Interviewer: The target is a MazG-like protein from Actinomycetes: MTNPLSDARDQALEVRKLYEILEERFNGKTWSMHELQIGFANDVGNIGRLLLAEEGTWNIDGDARAELEHKLSETMWWVFVLADKLNIDITAAYPQTMEKIQAALEETISKTAE

The starting design is a 79-residue minibinder: SNPDRAIELLRGQLENVQEMFENVKADGNEKKKQVLILDARVLYDSTKAYMDSGEVNDEQKAALREIARTLEDILEELQ

Backbone model:
Amino acid sequence: MTNPLSDARDQALEVRKLYEILEERFNGKTWSMHELQIGFANDVGNIGRLLLAEEGTWNIDGDARAELEHKLSETMWWVFVLADKLNIDITAAYPQTMEKIQAALEETISKTAE
Amino acid sequence: SNPDRAIELLRGQLENVQEMFENVKADGNEKKKQVLILDARVLYDSTKAYMDSGEVNDEQKAALREIARTLEDILEELQ
Repeated sequence: MTNPLSDARDQALEVRKLYEILEERFNGKTWSMHELQIGFANDVGNIGRLLLAEEGTWNIDGDARAELEHKLSETMWWVFVLADKLNIDITAAYPQTMEKIQAALEETISKTAE
Repeated sequence: SNPDRAIELLRGQLENVQEMFENVKADGNEKKKQVLILDARVLYDSTKAYMDSGEVNDEQKAALREIARTLEDILEELQ
């Protein structure tokens, strides 16, 4: 039985462990929730600029598509890291949230089809 | 230290915001302006939360205050 979301989370957390080793080695402690949030927020801001670059309305050095792939992947990483630090089982929470949203949207679509 | 590394990251993002700010002032592009305002607000809120977190010393708090003031000035000009 495979769960690709669980596999992705586990991989992201293994990478986080490597970051934590370096953070402790060079800075004496791992990043706090606020420091992690700063990293996440910065990558979200970078995605906004990269979307403008993809459209040709903002100049960057390099390949906007390749950088978007990298930053979107890092954004997924941040989500797994933040969830883990908050003790949220994201592999359970995500499908439950999607089911609730889907049901609400299907109801709205049904009600407005008339 | 972790606070010094986080401040370094925030300064790098502030530079990106400032570059976009000068660009928007020159061409008035509405899409860029909206991206800039969102980015600056998020960065400001993150900076203020960290400043108030109790995780930084007085020198680090002063650095964060300067970052927050710069962002506030940019947001005020765009309003």

How does it sit?

Designer: All structures and binding effects here are computed predictions, not measurements. The binder's first helix runs from target Asn27 and Trp31, past target Ile38 and Asn42, to target Arg49 and Trp58. On its second helix, Lys31 and Asp39 form salt bridges with target Glu55 and Arg49, while Tyr50 rests against target His34, Glu35 and Ile38.

Interviewer: What happens in the first trial, P3Y/Q13T/V17E/E19Y?

Designer: Predicted affinity decreases, so the starting design remains the current lead. Among these first-helix positions, Gln13 originally hydrogen bonds to target Asn46 and Arg49, and Glu19 lies against target Trp58. Threonine may be too short for those bonds, but the variant has no reliable model.

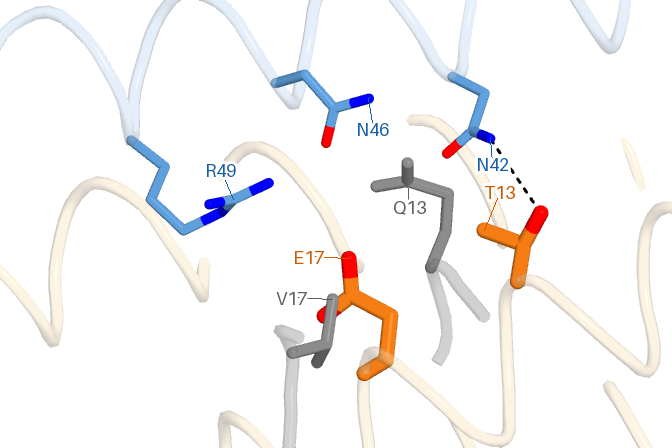
Q13T and V17E near target Asn42, Asn46 and Arg49, with old side chains gray, new ones orange and target residues blue. These views use one predicted model apiece and draw its polar contacts as dashes; the description keeps to bonds found in a majority of the models.

Interviewer: And S1L/M20Y?

Designer: The pair is predicted to be harmful. Ser1 makes a backbone hydrogen bond with target Asn27, and Met20 nestles against target Arg49 and Trp58. A rigid ring might fit worse than flexible methionine, though the new placement is uncertain.

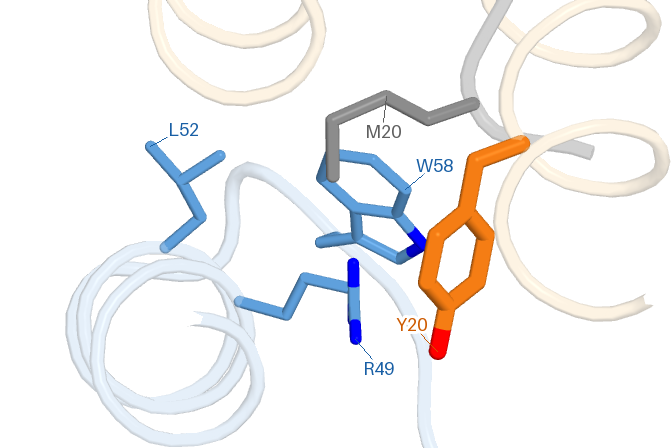
M20Y beside target Arg49, Leu52 and Trp58.

Interviewer: What about A6L/V17I/D39E/E55K?

Designer: Predicted affinity decreases sharply. The set lengthens Asp39, the partner of target Arg49, and reverses the charge of binder Glu55, which hydrogen bonds to target Ser32. Either could matter, but without a dependable structure the cause stays open.

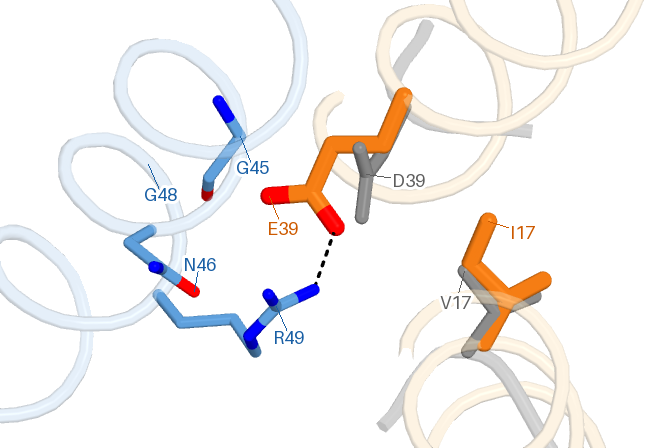
D39E and V17I near target Gly45, Asn46 and Arg49.

Interviewer: How does L9I/N16W/M20L/R69Q fare?

Designer: It is predicted to be harmless but no better, and is not kept. Ile9 retains target Trp31 and adds target Asn42, while Trp16 reaches target Trp58 as well as Arg49. Leu20 and Gln13 both lose target Arg49, perhaps offsetting those gains. Position 69, on the third helix, stays off the interface.

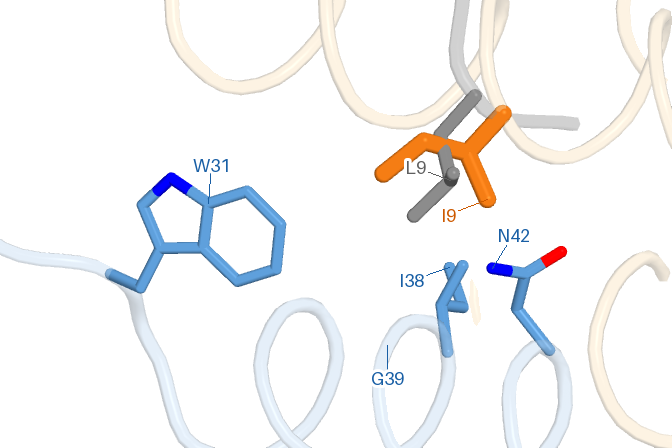
L9I among target Trp31, Ile38 and Asn42.

Interviewer: And A49Y/E55H?

Designer: Here predicted affinity decreases. Ala49, on the second helix, only grazes target His34, and the binder's loop residue Glu55 bonds to target Ser32 despite sitting near target Glu35. Crowding or a lost bond might outweigh any relief of charge repulsion, but the variant cannot be placed reliably.

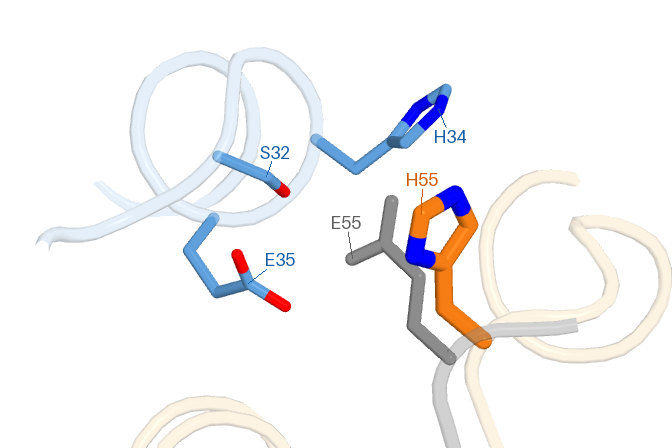
E55H near target Ser32, His34 and Glu35.

Interviewer: What does Q13W do alone?

Designer: Predicted affinity increases, and this becomes the current lead. Glutamine's hydrogen bonds to target Asn46 and Arg49 disappear, while tryptophan lies across target Ala41 and Asn42. Covering that helix surface with a broad ring probably repays more than polar bonds that compete with water.

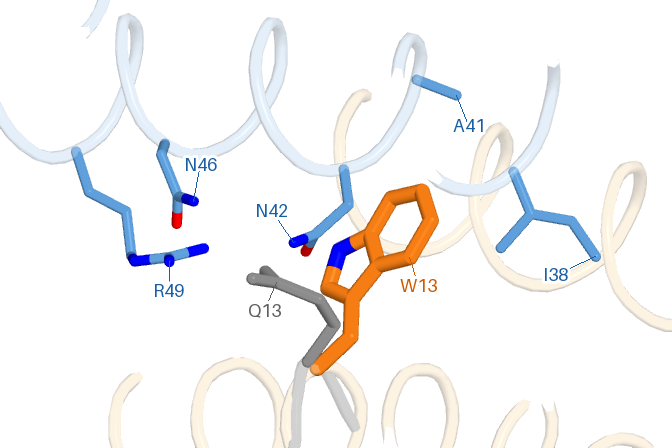
Q13W with target Ala41, Asn42, Asn46 and Arg49.

Interviewer: And L38F?

Designer: Predicted affinity is essentially unchanged, so leucine stays. Neither side chain at this second-helix position makes lasting contact with the target, so the ring presumably has nothing to cover.

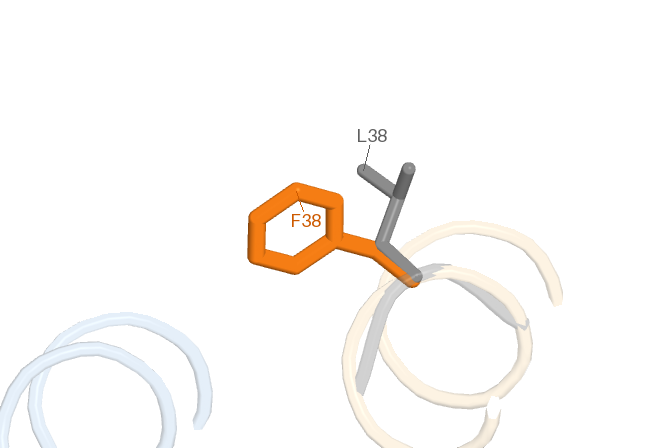
L38F, with no target residue near enough to draw.

Interviewer: What about W13Q/M20F/S46T/Y50F?

Designer: The combination is predicted to be harmful, and yields no trustworthy structure. It removes Trp13 from target Ala41 and Asn42, along with the Tyr50 hydroxyl that can bond to target Glu35. Undoing the tryptophan gain is a plausible cause, but no replacement is isolated.

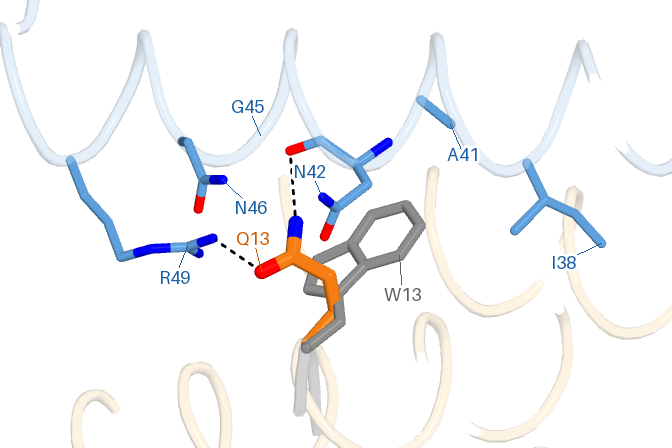
W13Q near target Ala41, Asn42, Asn46 and Arg49.

Interviewer: How about R5E/L9I/M20L/V42L?

Designer: Predicted affinity increases, and all four enter the current lead. Where Arg5 only skims target Trp31, Glu5 hydrogen bonds to target Asn27. Branched Ile9 adds target Trp31 and Ile38 to its contact with target Asn42. On the second helix, the longer Leu42 reaches target Ala41 and Val44, while Leu20 gives up target Arg49. Closer nonpolar packing may contribute, but the credit belongs to the set.

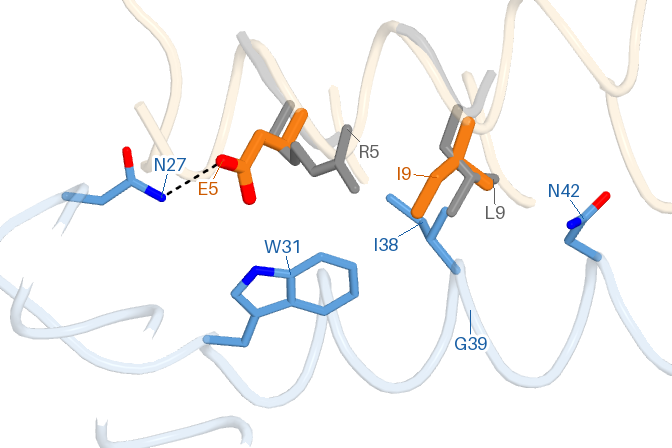
L9I and R5E with target Asn27, Trp31, Ile38 and Asn42.

Interviewer: And N16W/D39N?

Designer: Predicted affinity increases greatly, and both are carried forward. Asn16 touches only target Arg49, whereas Trp16 spreads over target Gly45, Asn46, Arg49 and Trp58. Asn39 trades the salt bridge for a hydrogen bond to the backbone of target Gly45. Glycine leaves the helix surface accessible, and releasing the arginine may let it accommodate the ring. That could explain why the earlier set containing Trp16 with Asp39 shows no gain, although other positions differ too.

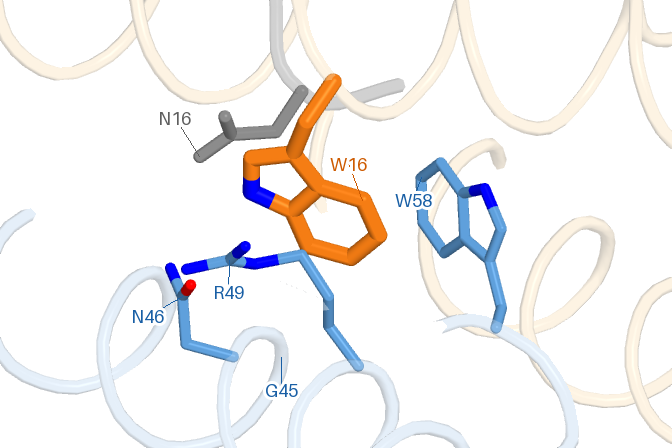
N16W against target Gly45, Asn46, Arg49 and Trp58.

Interviewer: What comes of E5Q/A6Q/W13D/M51I?

Designer: It is predicted to be very harmful. Gln5 and Gln6 both engage target Trp31, but binder Asn2 loses target Asn27 and Trp31, and Asp13 scarcely reaches target Asn42. Position 51 stays out of contact. Exchanging the broad Trp13 ring for a small charged group is the likeliest cost.

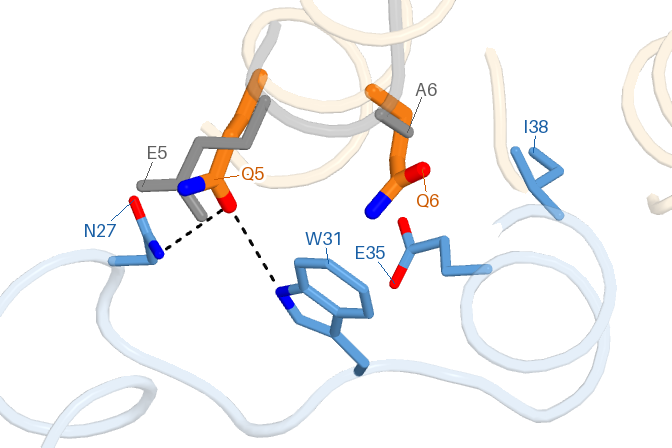
E5Q and A6Q near target Asn27, Trp31 and Glu35.

Interviewer: And W13L alone?

Designer: Predicted affinity decreases steeply. Leucine meets target Gly45 instead of Ala41 and Asn42, and neighbouring binder Trp16 loses target Gly45 and Asn46. Being hydrophobic is apparently not enough here.

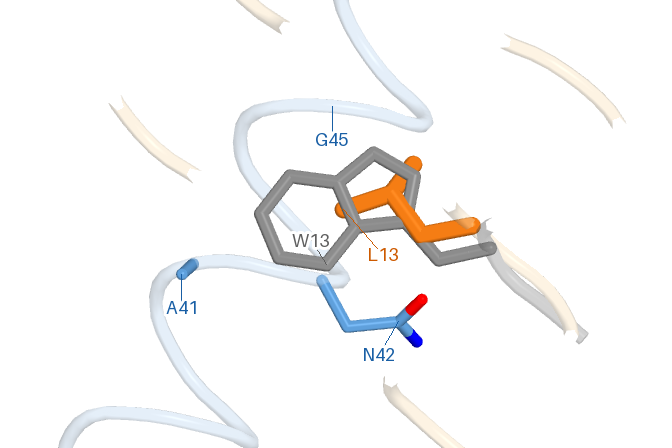
W13L beside target Ala41, Asn42 and Gly45.

Interviewer: What about W13Y?

Designer: This replacement is also predicted to be very harmful. Tyrosine keeps target Asn42 but exchanges target Ala41 for Gly45. Binder Trp16 loses target Asn46, and Asn39 loses its backbone bond, suggesting that ring shape affects how the neighbours sit.

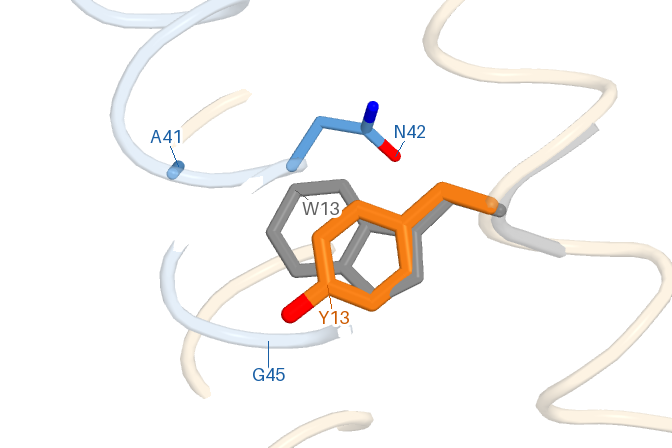
W13Y beside target Ala41, Asn42 and Gly45.

Interviewer: How does W16F/N39D do?

Designer: There is a large decrease in predicted affinity. Asp39 regains the salt bridge to target Arg49 but loses target Gly45, and Phe16 retains only the arginine. The charge pair seems a poor substitute for tryptophan's coverage combined with the backbone bond.

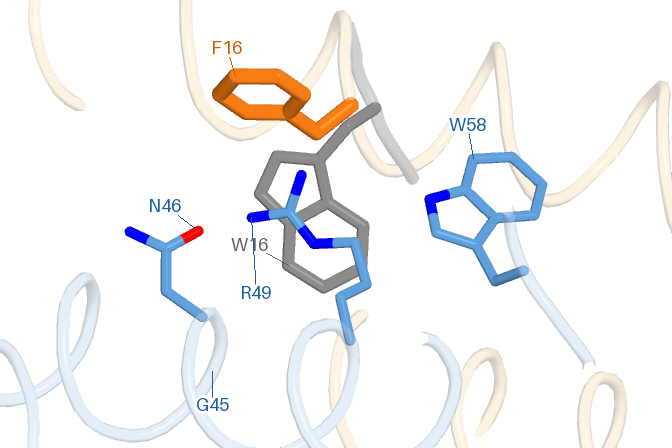
W16F with target Gly45, Asn46, Arg49 and Trp58.

Interviewer: And L10K/L42Y?

Designer: Together they are predicted to be strongly harmful. Lys10, on the first helix, still meets target Ile38, but brings a charge to a nonpolar contact. Tyr42 touches target Val44 as well as Ala41, while binder Asn39 loses its backbone bond and Trp16 loses target Asn46. This trial alone cannot separate the two.

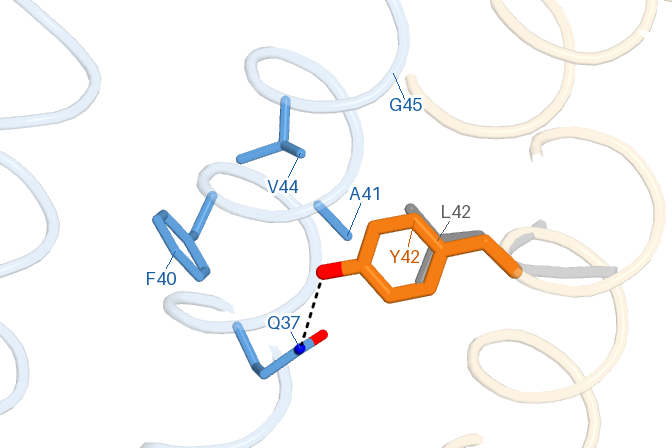
L42Y near target Ala41, Val44 and Gly45.

Interviewer: What about E19L/L42Y?

Designer: This pair is predicted to be harmless, without a gain, so the current lead stands. Leu19 rests on target Trp58 as glutamate does, and Tyr42 again covers target Ala41 and Val44. Binder Asn39 again loses its bond, though Trp16 gains one to target Asn46. Tyrosine thus looks tolerable, pointing to Lys10 in the previous trial, unless Leu19 compensates here.

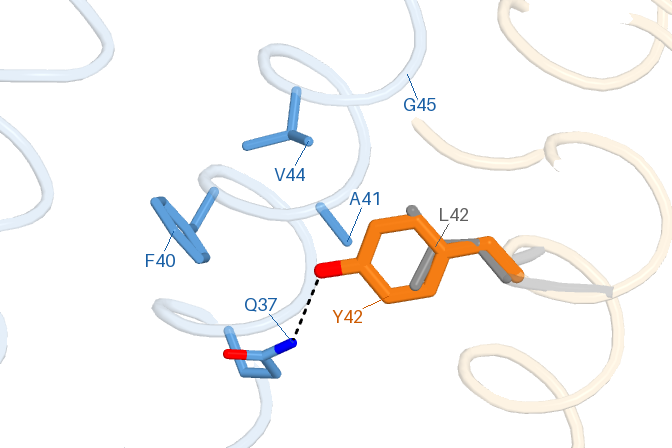
L42Y with target Gln37, Phe40, Ala41 and Val44.

Interviewer: And N23S/K32Y?

Designer: Predicted affinity decreases markedly. On the second helix, Tyr32 keeps lysine's contacts with target Thr57 and Trp58, adding target Leu52 and a bond to the threonine's backbone. However, the shorter Ser23 loses its hydrogen bond to target Trp58, and binder Trp16 loses that ring too. Disturbing this cluster may outweigh the additions.

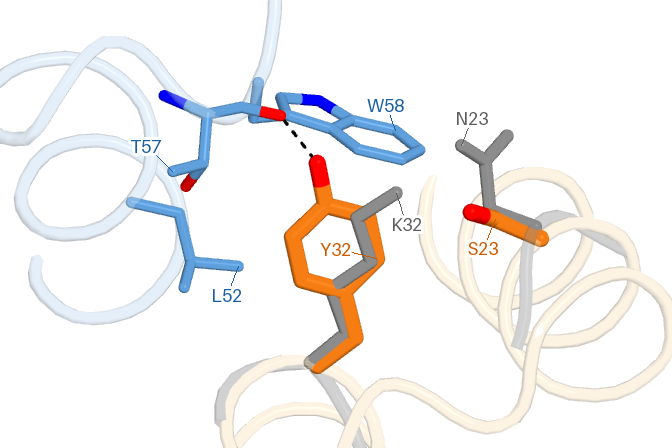
K32Y and N23S around target Leu52, Thr57 and Trp58.

Interviewer: What does W13Q do by itself?

Designer: It is predicted to be very harmful. Glutamine hydrogen bonds to target Asn42 but leaves target Ala41, and binder Trp16 slips off target Gly45 and Asn46. Polar bonds do not appear to replace the ring's coverage.

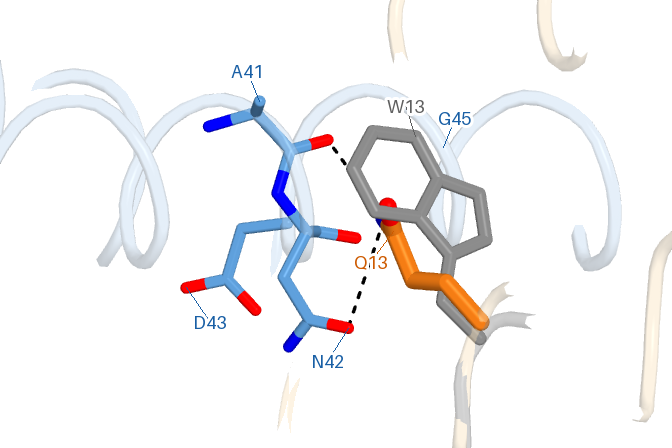
W13Q beside target Ala41, Asn42 and Gly45.

Interviewer: And W13F?

Designer: Predicted affinity again decreases greatly. Like tyrosine, phenylalanine contacts target Asn42 and Gly45 but misses Ala41, with the same losses at binder Trp16 and Asn39. That suggests the smaller ring, rather than tyrosine's hydroxyl, is the problem.

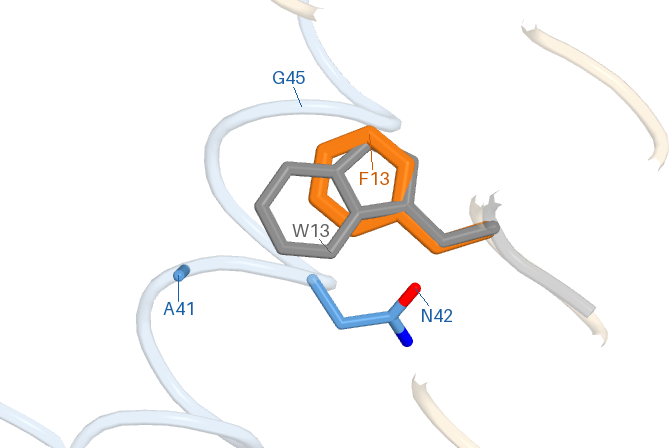
W13F beside target Ala41, Asn42 and Gly45.

Interviewer: Which design is best overall?

Designer: The one carrying R5E/L9I/Q13W/N16W/M20L/D39N/V42L, with a confidently modelled interface and predicted affinity far above the start: SNPDEAIEILRGWLEWVQELFENVKADGNEKKKQVLILNARLLYDSTKAYMDSGEVNDEQKAALREIARTLEDILEELQ

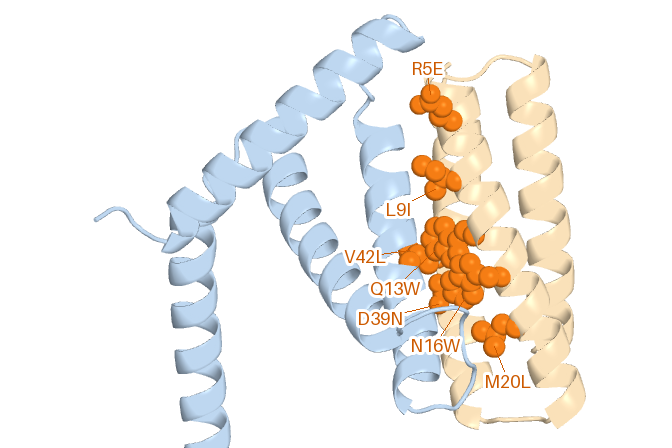
The whole final complex, with the target pale blue, the binder pale orange and side chains that differ from the start as orange spheres.

Interviewer: What does this target want from a binder?

Designer: The predictions favor broad rings along the target helix from Ala41 to Arg49. Binder Trp13 is the clearest case, since leucine, tyrosine, phenylalanine and glutamine each fall far short. Trp16 with neutral Asn39 is favored as a pair, covering target Gly45 and reaching target Trp58.

Support for the rest comes from combined replacements. It favors nonpolar side chains at binder positions 9, 10, 20 and 42, and hydrogen bonding groups at 5 and 23, with Tyr50 and Glu55 retained. Positions 19 and 42 appear to allow some variety. The predictions argue against shrinking either tryptophan, putting a charge at position 10, or disturbing the residues around target Trp58, even in exchange for an extra hydrogen bond or salt bridge.